Mutating a minibinder against a Paenibacillus LytTR-type protein

The target is an HTH LytTR-type domain-containing protein from Paenibacillus.

Target sequence: MSMISATTDLEGQSGLVPVRGEDIIFLGTDSSSSIILLHTLDSVFYTTGTLKYWTRVLNASGYTFYLADRNNSINIHNIVEINSLLKVAYFERERTKDSKYCTMSKSGIKKVCQLVGELNTSVVFN

Starting minibinder: MSKKLIRIKYKAEVEVKGKKYTFKADEEVPEEDKEEVLKEIEEERDEILRLMGFDPKDAIVKKLEIEV

Computed backbone of the complex, before any changes:
Amino acid sequence: MSMISATTDLEGQSGLVPVRGEDIIFLGTDSSSSIILLHTLDSVFYTTGTLKYWTRVLNASGYTFYLADRNNSINIHNIVEINSLLKVAYFERERTKDSKYCTMSKSGIKKVCQLVGELNTSVVFN
Amino acid sequence: MSKKLIRIKYKAEVEVKGKKYTFKADEEVPEEDKEEVLKEIEEERDEILRLMGFDPKDAIVKKLEIEV
């Protein structure tokens, strides 16, 4: 279990709040690529750096994040459903229009499927 | 003659090496293509099993639901 100190706004005016690593469903980037978005089911938090750096840090801390495309690093243990045609990972079984999802590249989804099998996570393939 | 579309809803609960996975498909296809599409769905299922590191021959379909 690890805590990440992050902000609730892009400019850091909120100060630092703790984010639990297990609550992160995926990491994303903003348009500048200097800001990392920590997505949870219900919220987004902000820190600086790169997707590659944060993927490495979290995985060294015992999580399994994977850079599934240029803009996303997915927490494999939080995937609950994969749509293989659309190449999208979902983090909730019952979804609304506001539910979050994460895209994957063609090569990314193959590796994500491999990781799901290796980790024996419970996933619905759609 | 191929103008009639049907909706195929497929759900298979599969057990392999003590682990359970669910495979779904929901497709709208010409009625005459029904059997070909069902075969393609199951071939895609088996390909996903191979990507996960399993041999599809080791998979047991525990529950199968097909709605047309």

All structures and binding changes here are computed predictions, not measurements.

The first step is Y21R+L51V. The binder's Y21, on its second strand, grazes a target patch including V116 and F125, while L51, on its helix, rests against target K110. What is the predicted effect on binding? Decline, and a large one. The variant has no reliable bound position, and the start remains the working design. Adding charge near a greasy patch or shortening the leucine could each be responsible.

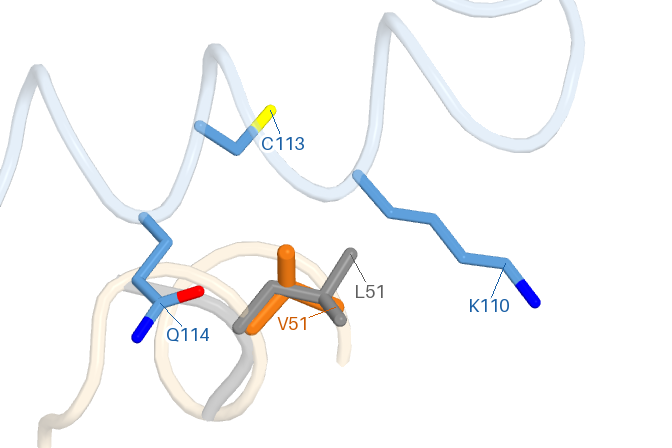
L51V, overlaid on the earlier pose, with the old side chain in gray, the new in orange and target K110, C113 and Q114 in blue. Only one of the repeated predictions is pictured each time, with dashes for its possible hydrogen bonds; the text follows the consensus of the predictions, so the two can differ.

What does L51E alone do, replacing that leucine beside target K110 with an acid? It erodes predicted binding and is dropped. No dependable pose emerges. Glutamate could in principle pair with lysine, but the result suggests that this spot prefers nonpolar contact, perhaps with the lysine's hydrocarbon stem.

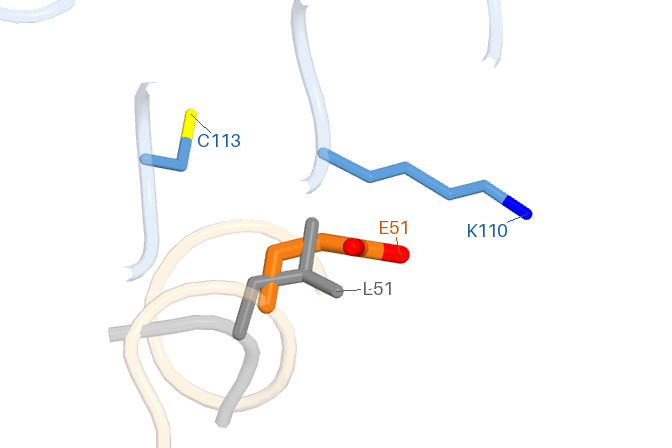
L51E beside target K110 and C113.

K19R+Y21A changes two binder strand residues: K19, which leans on target N120, and the lightly engaged Y21. Is modelled binding up, down or flat? About flat, so the working design stays. R19 keeps the N120 contact and hydrogen bonds to the backbone of target G117, while A21 only brushes target V123 and F125. Binder E44 loses its hydrogen bond to target S84. Gains and losses may cancel, or each may matter little.

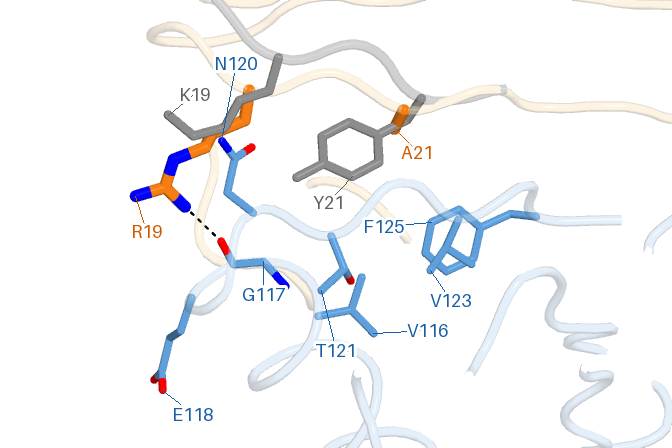
K19R+Y21A with target residues including G117, N120, V123 and F125.

K19R+L51W pairs the same mutation beside target N120 with a tryptophan in place of the leucine on target K110. Is this enhancing, neutral or detrimental for predicted affinity? Enhancing, and both mutations enter the working design. R19 again bonds to the target's G117 backbone, and W51 spreads across I109, K110 and C113 on the target's helix. Its broad ring probably buries more surface, though this step cannot separate the two contributions.

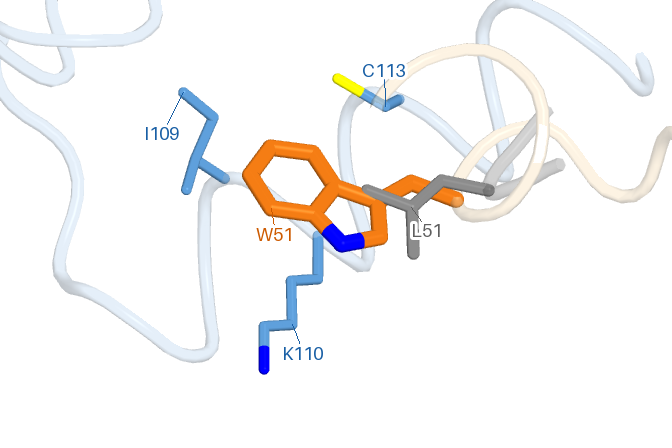
L51W with target I109, K110 and C113.

Y21H+F54W alters the binder's Y21, loosely against the target's F125 patch, and F54, a loop residue that just reaches target G117. True or false: this variant is expected to outperform the working design? False, it is expected to underperform, and is set aside. H21 settles against F125, W54 still only skims G117, and binder R19 gains a hydrogen bond to the backbone of target E118. These contacts do not explain the decline.

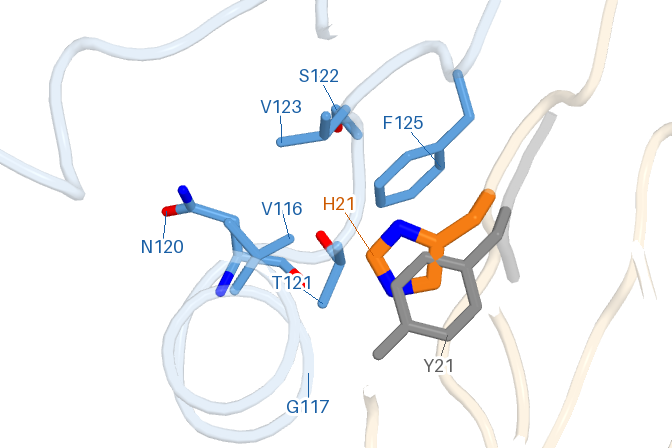
Y21H among target residues including V116, T121, V123 and F125.

W51L+K63R restores leucine where tryptophan covers target I109, K110 and C113, and changes a residue on the binder's third strand with no lasting target contact. Tighter or looser? Looser, by prediction, so neither is kept. L51 holds only K110, and R63 stays unengaged, making the lost tryptophan contacts the likelier cause.

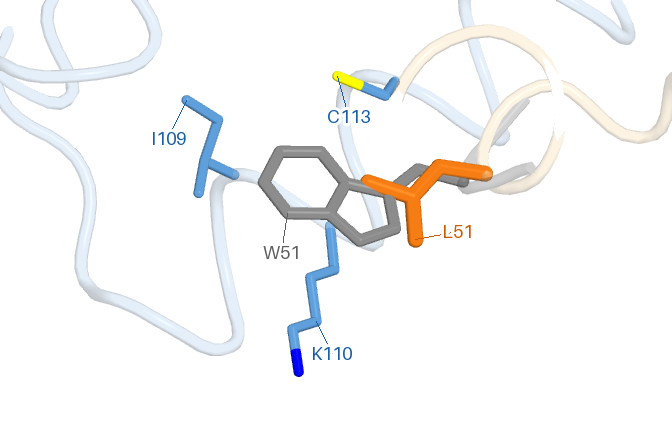
W51L facing target I109, K110 and C113.

W51A removes the same ring from target I109, K110 and C113 with no accompanying mutation. What word sums up the computed effect? Decline, a steep one, so W51 stays. Alanine makes only glancing contact with target K110, C113 and Q114. This isolates the tryptophan's importance, and suggests that a methyl group is too small to cover this face of the helix.

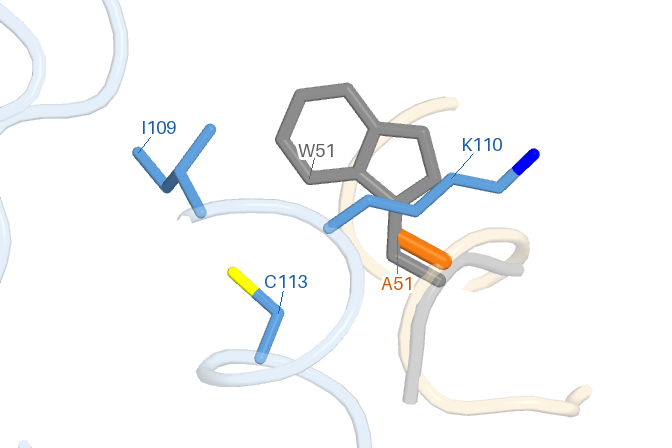
W51A opposite target I109, K110 and C113.

On the binder's second strand, K24 lies against target V124 and N126 and shares a backbone hydrogen bond with target F125. How does K24W change things? It boosts predicted binding and joins the working design. W24 keeps the backbone bond and the N126 contact, and trades V124 for target E81, which it both presses against and hydrogen bonds to. Tryptophan probably suits the spot because it offers a flat surface together with an NH that can donate to an acid.

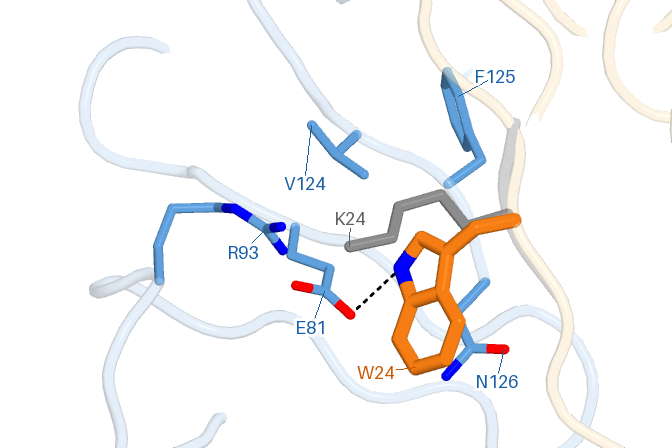
K24W with target E81, R93, V124, F125 and N126.

I48L+F54L puts leucine at two binder sites: I48, a helix residue touching target S84 and F125, and F54, at the fringe near target G117. Does expected binding go up, go down or stay flat? Far down, and the pair is discarded. The binder can no longer be placed with confidence. Leucine matches isoleucine in size but branches differently, so shape at 48 may matter, although losing the ring at 54 could also unsettle the binder.

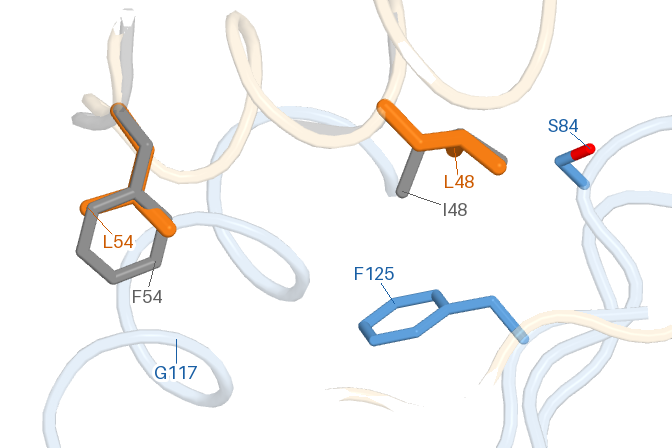
I48L+F54L near target S84, G117 and F125.

R19W+I48Y brings in two aromatics, replacing the arginine bonded to the target's G117 backbone and the isoleucine on target S84 and F125. Does the prediction class this as enhancing, neutral or detrimental? Strongly detrimental, leaving the working design unchanged. There is no trustworthy pose to inspect. Tryptophan may fail to reproduce arginine's hydrogen bond, tyrosine may crowd F125, or both.

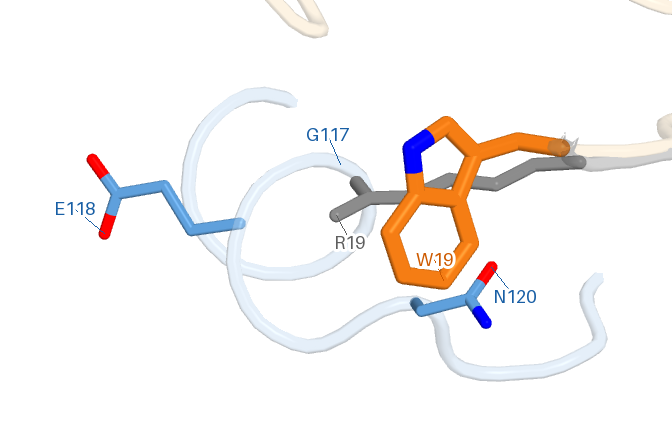
R19W, overlaid on the earlier pose, with target G117, E118 and N120.

Binder W51 covers target I109, K110 and C113, and now also makes a backbone hydrogen bond with target Q114. True or false: W51F is predicted to beat the working design? False, it falls far short and is dropped. F51 retains K110 and C113 but loses I109 and the Q114 bond. Being aromatic is apparently not enough, and the reach of tryptophan's double ring seems to count.

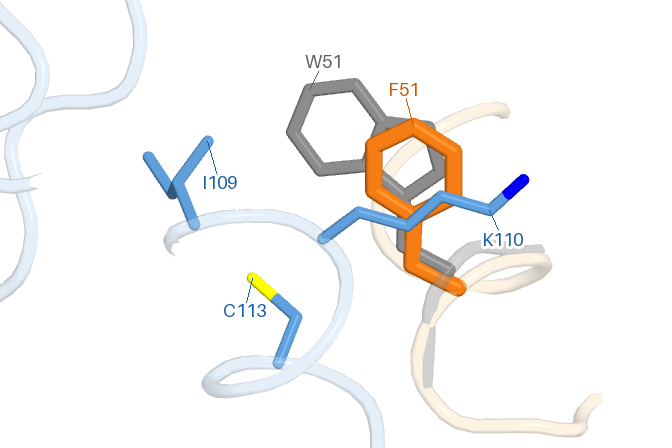
W51F alongside target I109, K110 and C113.

E27F+W51A changes a binder strand residue with no persistent target contact and again removes the tryptophan from the target's helix. Is modelled binding tighter or looser? Much looser, so neither carries forward. F27 finds no steady partner, and A51 keeps only the backbone bond to target Q114. Binder W24 also lets go of target E81, and binder I48 of target S84, hinting that W51 helps seat the wider interface.

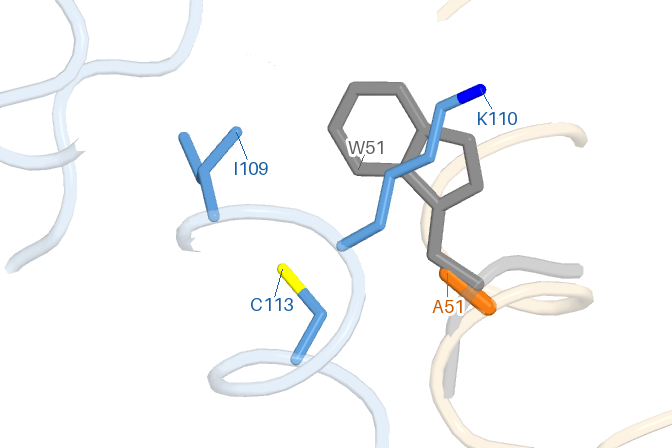
W51A with target I109, K110 and C113.

I48W, on its own, enlarges the binder side chain that meets target S84 and F125. What is the forecast for binding? Decline, and by a wide margin, so I48 remains. No convincing complex forms in the prediction. Together with the leucine and tyrosine variants, this suggests a space that fits isoleucine closely, although only here is the position tested alone.

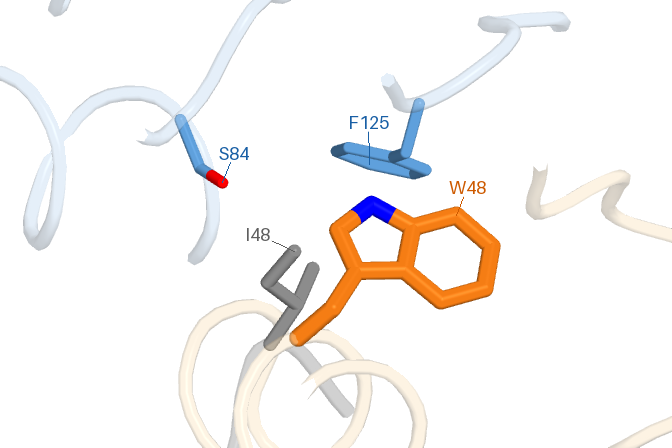
I48W, overlaid on the earlier pose, beside target S84 and F125.

E44M+M52L changes two residues on the binder's helix. E44 hydrogen bonds to target S84, and M52 sits against target C113 and F125. What does the pair do to binding? It strengthens it in the prediction, and both mutations are adopted. M44 now rests on S84 without the hydrogen bond, while L52 keeps F125 and exchanges C113 for target V116. A snugger hydrophobic fit is plausible, but neither mutation can take the credit alone.

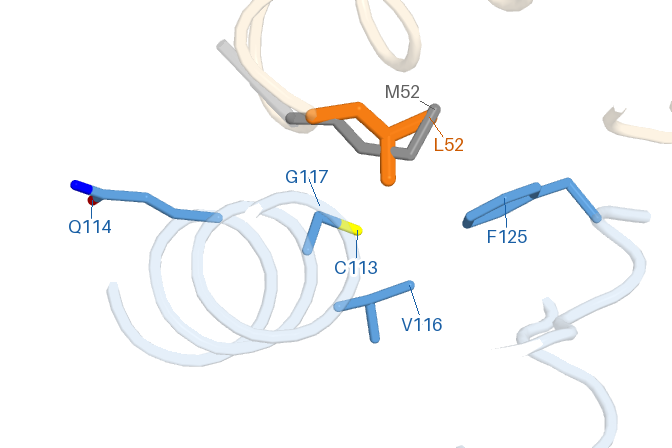
M52L with target C113, Q114, V116, G117 and F125.

T22I+M44R replaces that methionine on target S84, along with the binder's strand residue T22, which touches target V124 and bonds backbone to backbone with target F125. Up, down or flat for computed binding? Up, and this becomes the working design. I22 preserves both contacts, R44 lies against target L85, and binder R19 loses a hydrogen bond to target N120. Isoleucine may be a better nonpolar partner for valine, and arginine's long stem may suit L85, but their shares are unknown.

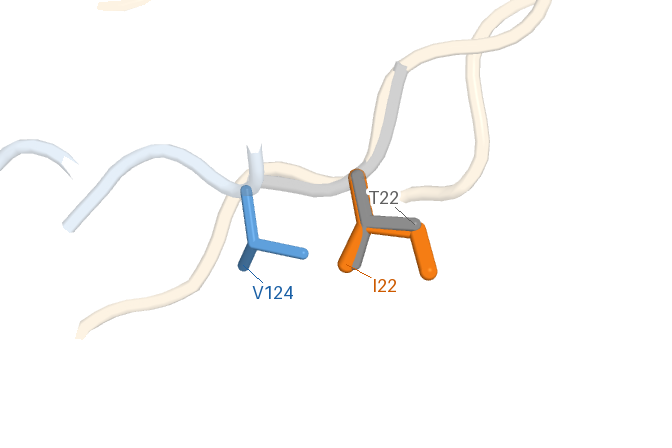
T22I next to target V124.

Y21W+L52E changes two binder neighbors of target F125: Y21, which now sits firmly against it, and L52, which also meets target V116. Enhancing, neutral or detrimental for expected affinity? Severely detrimental, so both are left behind. The variant has no well-defined pose. Burying a charge against valine and phenylalanine is probably costly, though the larger ring at 21 may contribute.

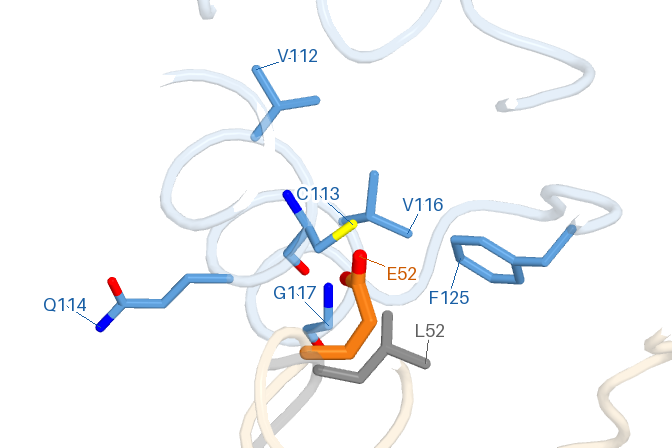
L52E, overlaid on the earlier pose, with target residues including C113, V116 and F125.

The best design overall carries K19R+T22I+K24W+E44R+L51W+M52L relative to the start. It has a confidently modelled interface and is predicted to bind far better than the starting minibinder.

Final sequence: MSKKLIRIKYKAEVEVKGRKYIFWADEEVPEEDKEEVLKEIEERRDEILRWLGFDPKDAIVKKLEIEV

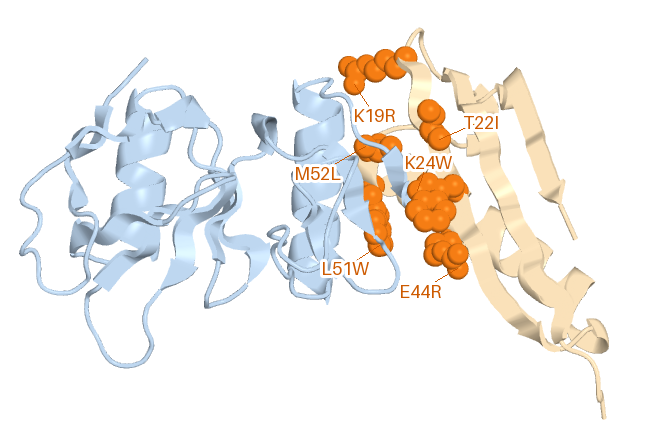
The whole final complex, with the target in pale blue, the binder in pale orange and side chains that differ from the start as orange spheres.

The predictions favor a binder that pairs a strand with the target's last strand and surrounds target F125 with nonpolar surface. Binder positions 22 and 24 supply the backbone hydrogen bonds, while Y21, F23, I48 and L52 gather around that phenylalanine. They also favor two binder tryptophans, each supported by a single mutation: W51 across target I109, K110 and C113, and W24 against target E81 and N126. Arginine at 19 for the target's G117 backbone, isoleucine at 22 for V124, arginine at 44 for L85 and leucine at 52 for V116 complete the picture, though each arrives as part of a pair.

The predictions argue against smaller or acidic side chains at binder position 51, even phenylalanine, and against a bulky aromatic at 48. With less certainty, since the evidence comes from paired mutations, they also discourage leucine at 48, tryptophan at 19, and charge at 21 or 52, beside the target's hydrophobic patch.